The target is a DUF397 domain-containing protein from Streptomyces.

Target sequence: MAAAKTTTTAKSAEAKATATEFEFKGATFVIPAPLDLSDDVLDVIEDGGGERAIARAIVGQEQWATYKGLRCTIGEFNDFLDLVSEAAGFGDAGN

Starting nanobody, numbered sequentially along the chain: QVQLQESGGGVVGPGGSLRLACAFSGRFFGLYVMAWFRQTPGEERDFVAAISRDGSSTSYGDFVEGRFTITRDNAKNTVNLQMNFLKPEDTADYYCAAAGRENPSEGVLYWGQGTQVTVSS

Co-folded model of the target and the binder:
């Protein structure tokens, strides 16, 4: 059997069909499955937004406010980005 | 910050094959539509191929005539272009591109630096 791209966009959202939770600095974040993401994420990408803007769109306004309340350093933000990227089901964080 | 690095270009005889690779550096690779363009000296970039975010849909420029295949691997952040039955008119610089829109010709967000393909008879 070929491990071909028999996958359609809608269904296989690759390995993730349900939301993923993770803990970060004592707060819980819930990331929707890829096909359940707000299409605001696409607006950000189409406008050339960077990783921070993409992550903000993925987590949504309420969870972003929670994240901002943690008062993270830049290094901690990079850790947060890794978690969001992995939870969103777009492959490993590149590490 | 997205960076694209192409490899795999070279010199080949007519009828030959080459496989180009594009390494995407950054997060969220799977949110981008990926594409290849090509350019000859003197000018305009020509659309070669595009592949949807999840890899399920592809499109090709008319001149490809079924000879090229674009693929992506979202686990490895790579895009490949398999080029078969190469002709002298395929000689060009080939550029990997990342776009936010379904049709990359409407706007490329990030370009690679290009890899030269030369088909000499």
């Amino acid at each position: 059997m070929a491990a071909a791209k028999t996958t359609t966009t809608a269904k296989s959202a690759e390995a993730k069909a349900t939301a993923t939770e993770f803990e970060f600095k004592g707060a819980t974040f819930v990331i929707p499955a890829p096909l359940d993401l707000s299409d605001d994420v696409l607006d950000v990408i189409e406008d050339g937004g960077g990783e921070r803007a993409i992550a903000r769109a993925i987590v949504g306004q309420e969870q972003w406010a929670t994240y901002k309340g943690l008062r993270c350093t830049i290094g901690e933000f990079n850790d947060f980005l890794d978690l969001v990227s992995e939870a969103a089901g777009f492959g490993d964080a590149g590490n | 910050q997205v960076q694209l690095q192409e490899s795999g270009g070279g010199v080949v005889g007519p009828g030959g094959s080459l496989r180009l690779a594009c390494a995407f550096s950054g997060r969220f690779f799977g949110l981008y539509v990926m594409a290849w363009f090509r350019q000859t000296p003197g000018e305009e970039r020509d659309f070669v191929a595009a592949i949807s975010r999840d890899g399920s849909s592809t499109s090709y420029g008319d001149f490809v005539e079924g000879r090229f295949t674009i693929t992506r691997d979202n686990a490895k952040n790579t895009v490949n272009l398999q080029m078969n039955f190469l002709k002298p008119e395929d000689t060009a610089d080939y550029y990997c591109a990342a776009a936010g829109r379904e049709n990359p010709s409407e706007g490329v967000l990030y370009w690679g630096q290009g890899t030269q393909v030369t088909v000499s008879s």

All structures and binding outcomes here are computed predictions, and none has been measured experimentally.

The first variant carries Leu109→Thr in the binder's CDR3 and is predicted to improve binding. Leucine rests against target Ile45, whereas threonine has no lasting contact. The binder shifts, bringing its Asp54 onto target Phe90 and taking its Leu31 off target Val41, so the benefit may come from repositioning. This variant becomes the working design.

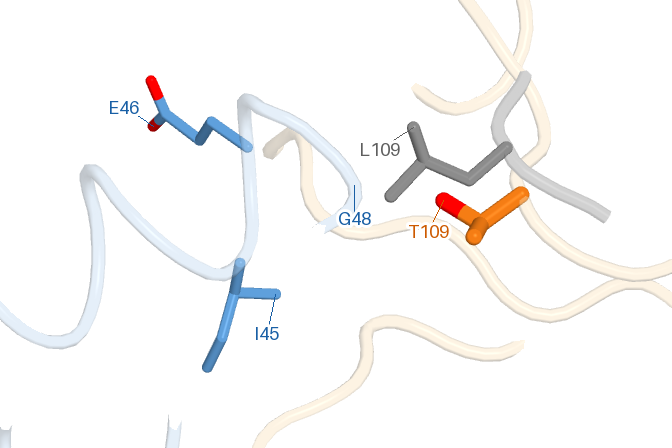
Leu109→Thr near target Ile45, Glu46 and Gly48, with the old side chain in gray, the new one in orange and target residues in blue. Throughout, dashed lines are the polar contacts of just the one model drawn; the description keeps to bonds found in a majority of the models.

Leu31→Ile, in CDR1, is predicted to impair binding relative to the working design. Leucine contacts target Ile45 and Phe90, and isoleucine keeps both and adds Val41 in a shifted pose. The contacts do not explain the loss, although branching close to the backbone may suit this loop less well. Leu31 stays.

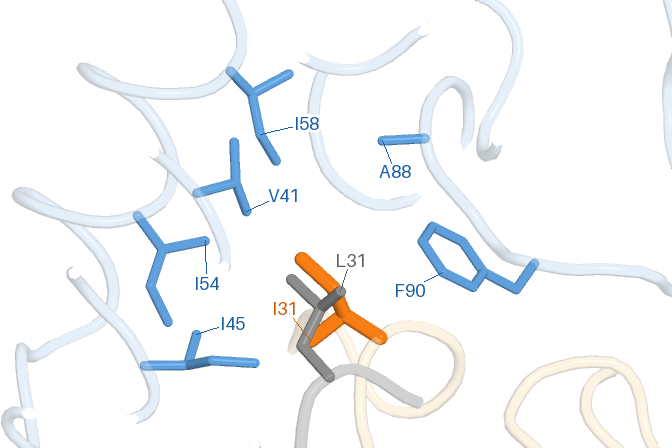
Leu31→Ile among target Val41, Ile45, Ile54, Ile58, Ala88 and Phe90.

A variant combining Asp54→Ser in CDR2 with Ala99→Ile, Ser105→Glu and Thr109→Leu in CDR3 is less likely to bind, by the model. Binder position 54 loses target Phe90, while positions 99 and 105 remain without stable contacts. The restored Leu109 returns to target Ile45, and binder Leu31 regains target Val41. This undoes the contact changes of the first variant, a plausible reason for the decline, and the swaps are dropped.

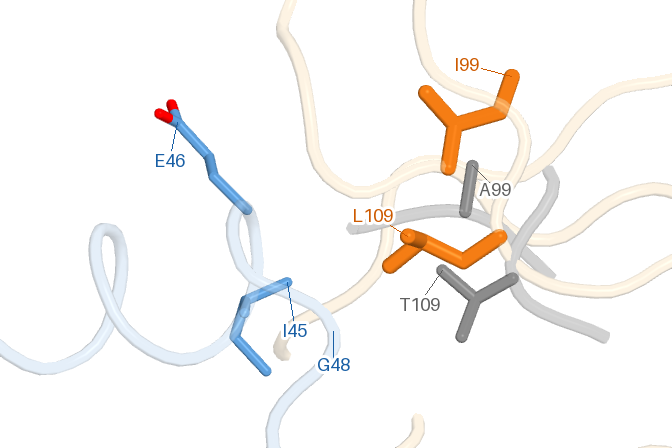
Thr109→Leu and Ala99→Ile, shown with target Ile45, Glu46 and Gly48.

Together, Phe28→Leu, Tyr32→Trp, Arg53→Gly and Arg101→Ser, spread over all three CDRs, are predicted to diminish binding sharply. In the working design, Phe28 sits among the target's helical residues Glu51, Ile54, Ala55, Ile58, Leu81, Val84 and Ser85, a largely hydrophobic site suited to an aromatic ring. Binder Tyr32 and Arg53 touch target Ile45 and Phe90, respectively, and binder Arg101 forms a salt bridge with target Glu46. The variant cannot be placed reliably on the target, and no single swap can be blamed.

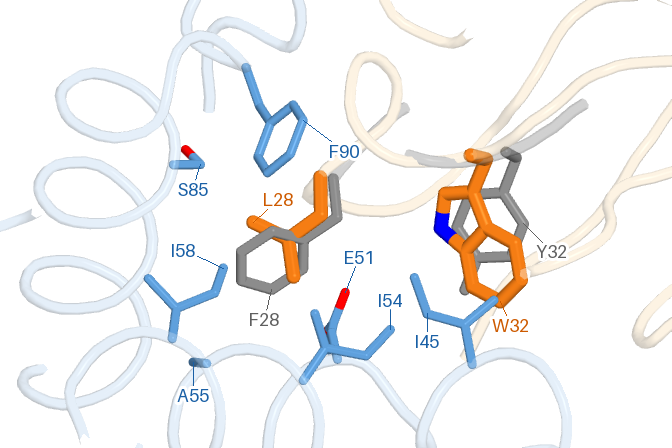
Phe28→Leu and Tyr32→Trp, with target residues including Ile45, Ile54, Ile58 and Phe90.

The set Arg27→Thr, Phe28→Trp and Leu31→Phe in CDR1, with Arg53→Tyr in CDR2, is predicted to impair binding severely. Binder Arg27 normally forms salt bridges with target Glu51 and Asp82, which neutral threonine cannot replace. Larger rings at binder positions 28 and 31 may also crowd the hydrophobic surface. Both explanations are tentative, since the model finds no dependable arrangement for the complex.

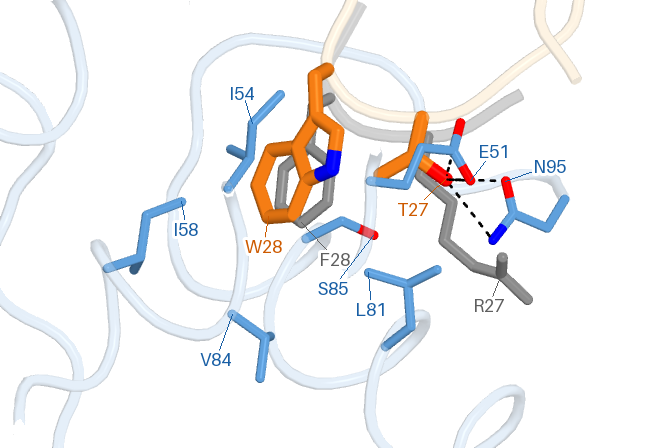
Phe28→Trp and Arg27→Thr, with target residues including Glu51, Ile54, Ile58, Leu81 and Ser85.

Gly30→Tyr, in CDR1, leaves predicted binding about the same. Glycine only grazes target Phe90, while tyrosine lies against Ala88, Gly89 and Phe90 and hydrogen-bonds to the backbone of target Ser85. The pose shifts, and binder Leu31 picks up target Val41. The added contacts bring no clear benefit, so the working design keeps glycine.

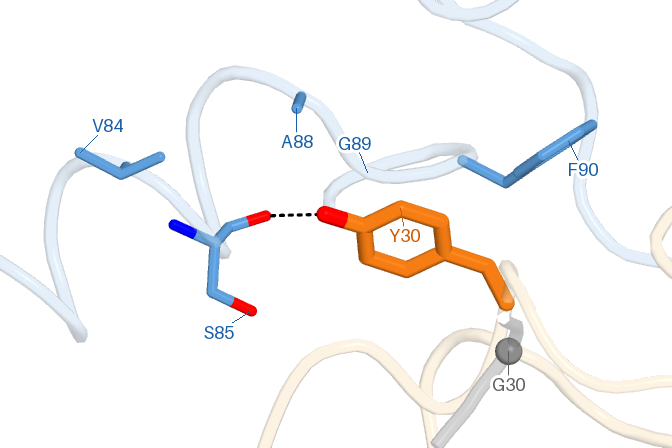
Gly30→Tyr beside target Val84, Ser85, Ala88, Gly89 and Phe90.

With Arg101→Lys in CDR3, predicted binding is essentially unchanged. Lysine still lies against target Glu46 but lacks arginine's salt bridge. A long, positively charged side chain near this acidic residue may be sufficient even without a close ion pair. The swap is not carried forward.

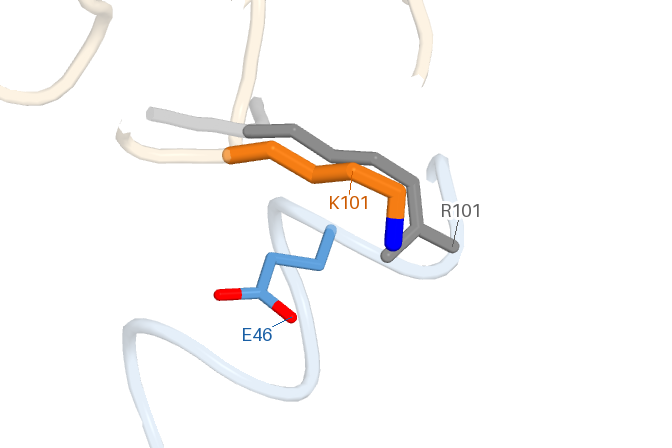
Arg101→Lys next to target Glu46.

At the same position, Arg101→Asn is predicted to diminish binding. The shorter, neutral asparagine forms no salt bridge and scarcely reaches target Glu46. Since lysine also gives up the bridge at no evident cost, the loss here more likely reflects reduced reach, the missing charge or both. Arg101 remains.

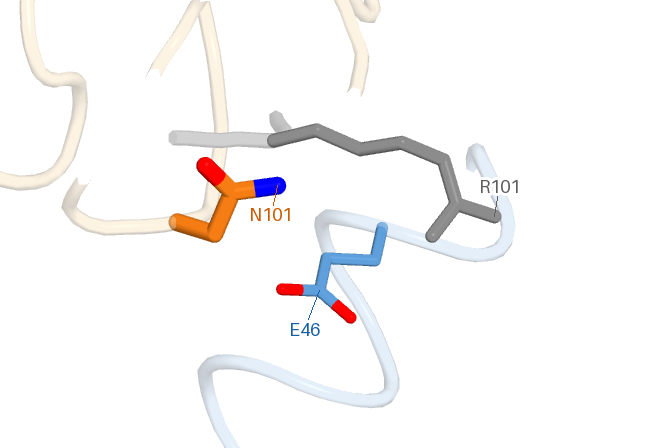
Arg101→Asn next to target Glu46.

A variant with Arg27→Asp, Phe28→Leu and Leu31→Ile in CDR1 and Arg53→Lys in CDR2 is far less likely to bind, by the model. It has no trustworthy placement from which to read new contacts. Aspartate would put a negative charge where arginine pairs with target Glu51 and Asp82, and leucine would fill less of the site that holds binder Phe28. Either could contribute, as could Leu31→Ile, which is unfavorable alone.

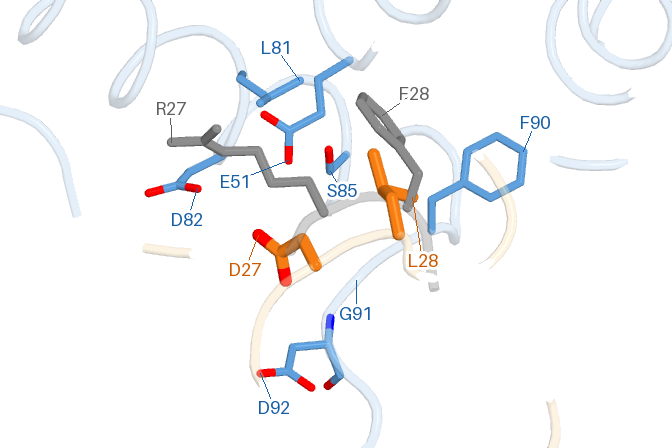
Phe28→Leu and Arg27→Asp, with target residues including Glu51, Leu81, Asp82 and Ser85.

Changing CDR3 through Gly100→Ser, Pro104→Ile, Ser105→Glu and Thr109→Phe is predicted to impair binding greatly. Of the original residues, only Gly100 even brushes the target, at Ile45 and Glu46. In the shifted pose, binder Ser100 touches Ile45 and hydrogen-bonds to Glu46, which binder Phe109 also contacts. Binder Ile104 meets target Met1, and Glu105 just reaches it. These gains do not explain the outcome, and they show that a fuller set of contacts need not mean a better design.

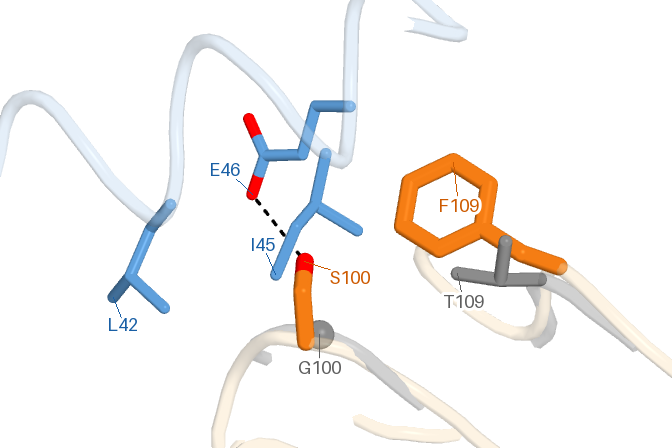
Gly100→Ser and Thr109→Phe near target Leu42, Ile45 and Glu46, with the old binder laid onto the new pose.

Ser52→Asp in CDR2, combined with Gly100→Ser, Val108→Gly and Thr109→Asn in CDR3, is predicted to diminish binding steeply. Apart from the light touch of binder Gly100, none of the replaced residues has a steady target contact, yet the model cannot settle on a pose for the variant. The old contacts offer little explanation. One possibility is that these swaps disturb the shape of the binding loops.

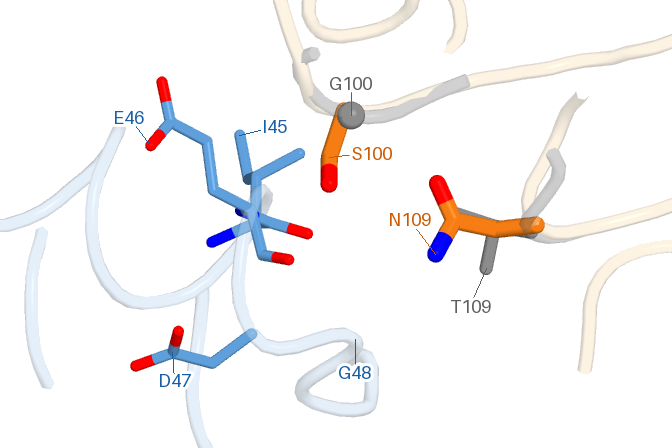
Thr109→Asn and Gly100→Ser near target Ile45, Glu46, Asp47 and Gly48, with the variant laid onto the working design's pose.

With Arg27→Ser, Leu31→Ile and Tyr32→Pro in CDR1 and Asp54→Asn in CDR2, the nanobody is much less likely to bind, by the model. Its position on the target becomes uncertain. Serine cannot reproduce the salt bridges of binder Arg27. Proline removes the ring that rests on target Ile45 and may distort CDR1, while asparagine alters a residue touching target Phe90. The separate effects are unresolved.

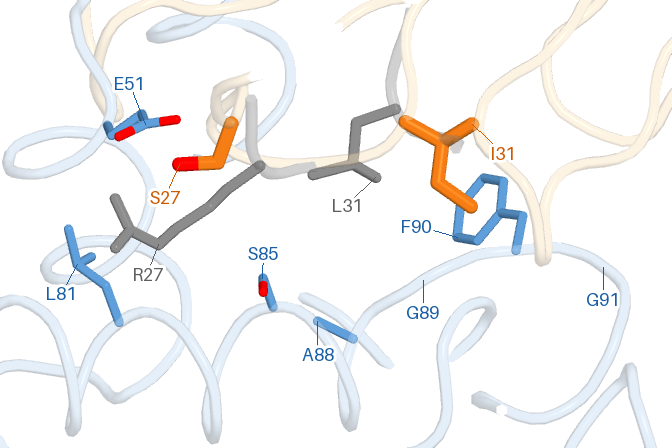
Arg27→Ser and Leu31→Ile, overlaid on the working design's pose, with target residues including Glu51, Leu81, Ser85 and Phe90.

The single CDR1 swap Phe28→Lys is predicted to impair binding severely. It exchanges the ring seated among target Ile54, Ala55, Ile58, Leu81 and Val84 for a flexible, charged chain, and no reliable pose remains. Lost hydrophobic packing and the cost of burying a charge are the likely causes. Because nothing else changes, this variant directly shows how sensitive binder position 28 is.

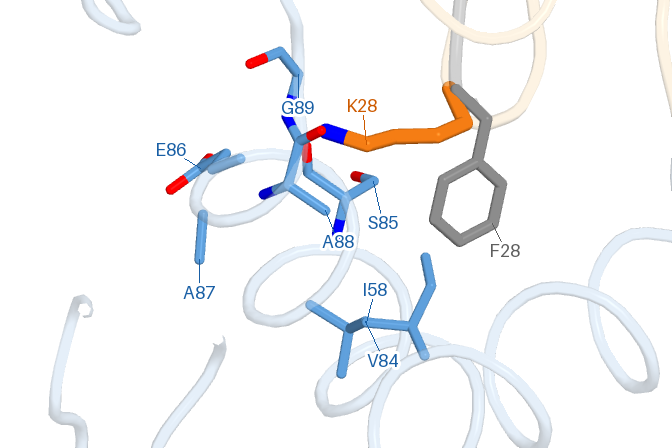
Phe28→Lys, overlaid on the working design's pose, with target residues including Ile58, Val84, Ser85 and Ala88.

Gly26→Lys, Phe28→Met and Leu31→Arg in CDR1, plus Gly100→Ala in CDR3, are predicted to diminish binding greatly. The two binder glycines only skim the target, Gly26 at Glu51 and Gly100 at Ile45 and Glu46. Methionine is hydrophobic but lacks phenylalanine's flat ring, and arginine brings a charge to where leucine meets target Ile45 and Phe90. These are plausible liabilities, though the variant yields no dependable structure in which to check them.

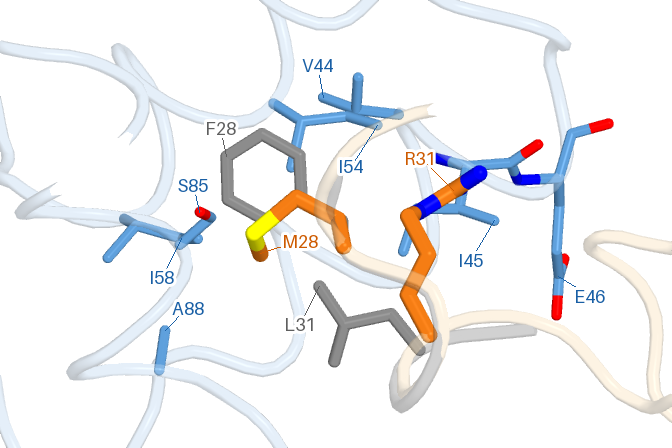
Phe28→Met and Leu31→Arg, overlaid on the working design's pose, with target residues including Ile45, Ile54, Ile58 and Ser85.

Arg27→Lys, alone in CDR1, makes the nanobody less likely to bind, by the model. Lysine preserves the packing against target Glu51, Leu81 and Ser85, the backbone hydrogen bond to Glu51 and the salt bridge with Asp82. It loses the salt bridge with Glu51 and the hydrogen bond to the backbone of target Asn78. Charge alone thus seems insufficient here, probably because arginine's broad guanidinium group can engage several partners at once. Arg27 is retained.

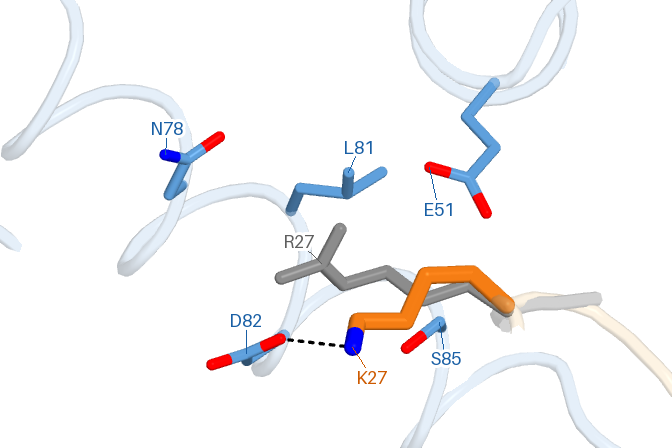
Arg27→Lys among target Glu51, Asn78, Leu81, Asp82 and Ser85.

Gly30→Lys, also in CDR1, is predicted to impair binding. Where glycine hardly meets the target, lysine lies along Gly89 and Phe90 and hydrogen-bonds to the Gly89 backbone. The pose moves, and target Phe90 gains contact with binder Phe28 while losing binder Asp54. This rearrangement, or a charge beside a nonpolar patch that tolerates tyrosine, may outweigh the added contacts. The working design is unchanged.

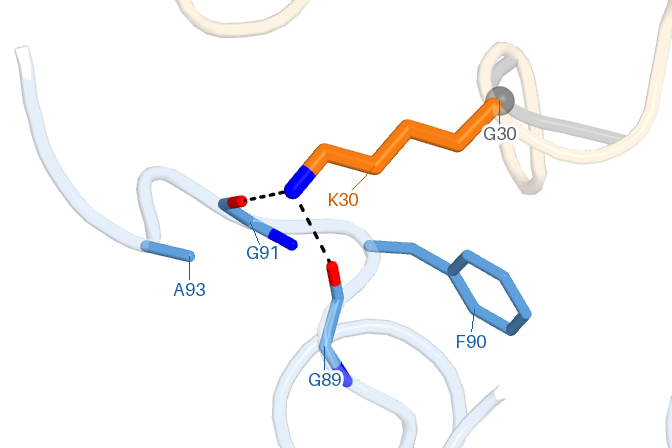
Gly30→Lys beside target Gly89, Phe90, Gly91 and Ala93.

Phe29→Ser and Gly30→Tyr in CDR1, with Gly100→Pro and Ser105→Thr in CDR3, are predicted to boost binding greatly. Binder Tyr30 lies against target Ala88, Gly89 and Phe90 and hydrogen-bonds to the backbones of Ser85 and Gly89. Binder Pro100 turns a glancing contact with target Ile45 and Glu46 into packing, and it may also stiffen CDR3. Binder positions 29 and 105 have no stable contacts before or after.

As the pose shifts, binder Asp54 moves from target Phe90 to Leu35, binder Arg101 gains a hydrogen bond to the backbone of target Glu46, and binder Arg27 loses its backbone hydrogen bond to target Glu51. Gly30→Tyr is neutral alone, so the gain appears to need at least one other swap, but none can be credited individually. All four enter the working design.

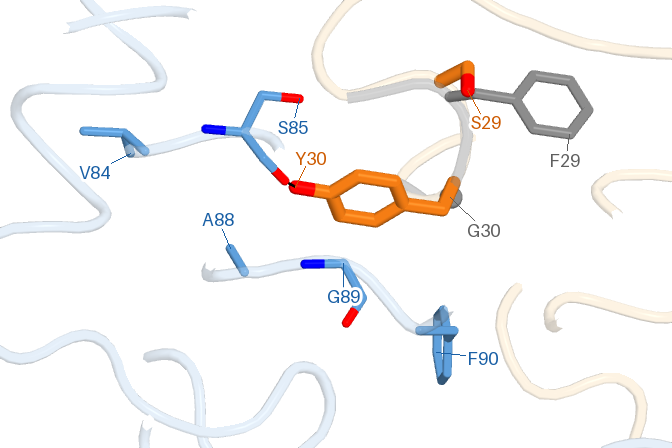
Gly30→Tyr and Phe29→Ser, shown with target Val84, Ser85, Ala88, Gly89 and Phe90.

This last variant is the best design overall and, by the model, is far more likely to bind than the starting nanobody. It carries Phe29→Ser, Gly30→Tyr, Gly100→Pro, Ser105→Thr and Leu109→Thr, and its interface is predicted with confidence.

Final sequence: QVQLQESGGGVVGPGGSLRLACAFSGRFSYLYVMAWFRQTPGEERDFVAAISRDGSSTSYGDFVEGRFTITRDNAKNTVNLQMNFLKPEDTADYYCAAAPRENPTEGVTYWGQGTQVTVSS

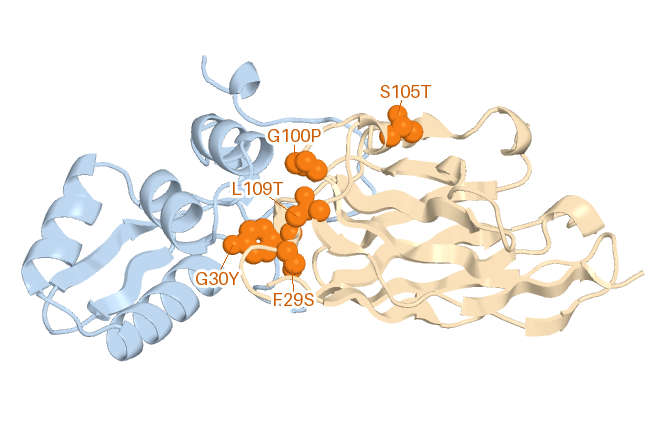
The whole final complex, with the target in pale blue, the binder in pale orange and side chains that differ from the start as orange spheres.

Against this target, the predictions favor an interface built around CDR1. Binder position 28 suits phenylalanine, set in the hydrophobic site lined by target Ile54, Ala55, Ile58, Leu81 and Val84. Position 27 suits arginine, even over lysine, to bridge target Glu51 and Asp82. Leucine at 31 and tyrosine at 32 cover target Ile45, and a long, positive side chain at 101, arginine or lysine, is preferred beside target Glu46. Tyrosine at 30, against target Ala88 to Phe90, and proline at 100, against target Ile45 and Glu46, are favored in combination with binder Ser29 and Thr105. At binder position 109, the smaller, polar threonine is preferred to leucine.

The predictions argue against lysine at binder positions 27, 28 or 30, isoleucine at 31 and asparagine at 101. Every combination that replaces Arg27 or Phe28 fares far worse, and extra contacts alone are no assurance of a gain. The favored binder keeps that arginine and phenylalanine in place and adjusts the loops around them.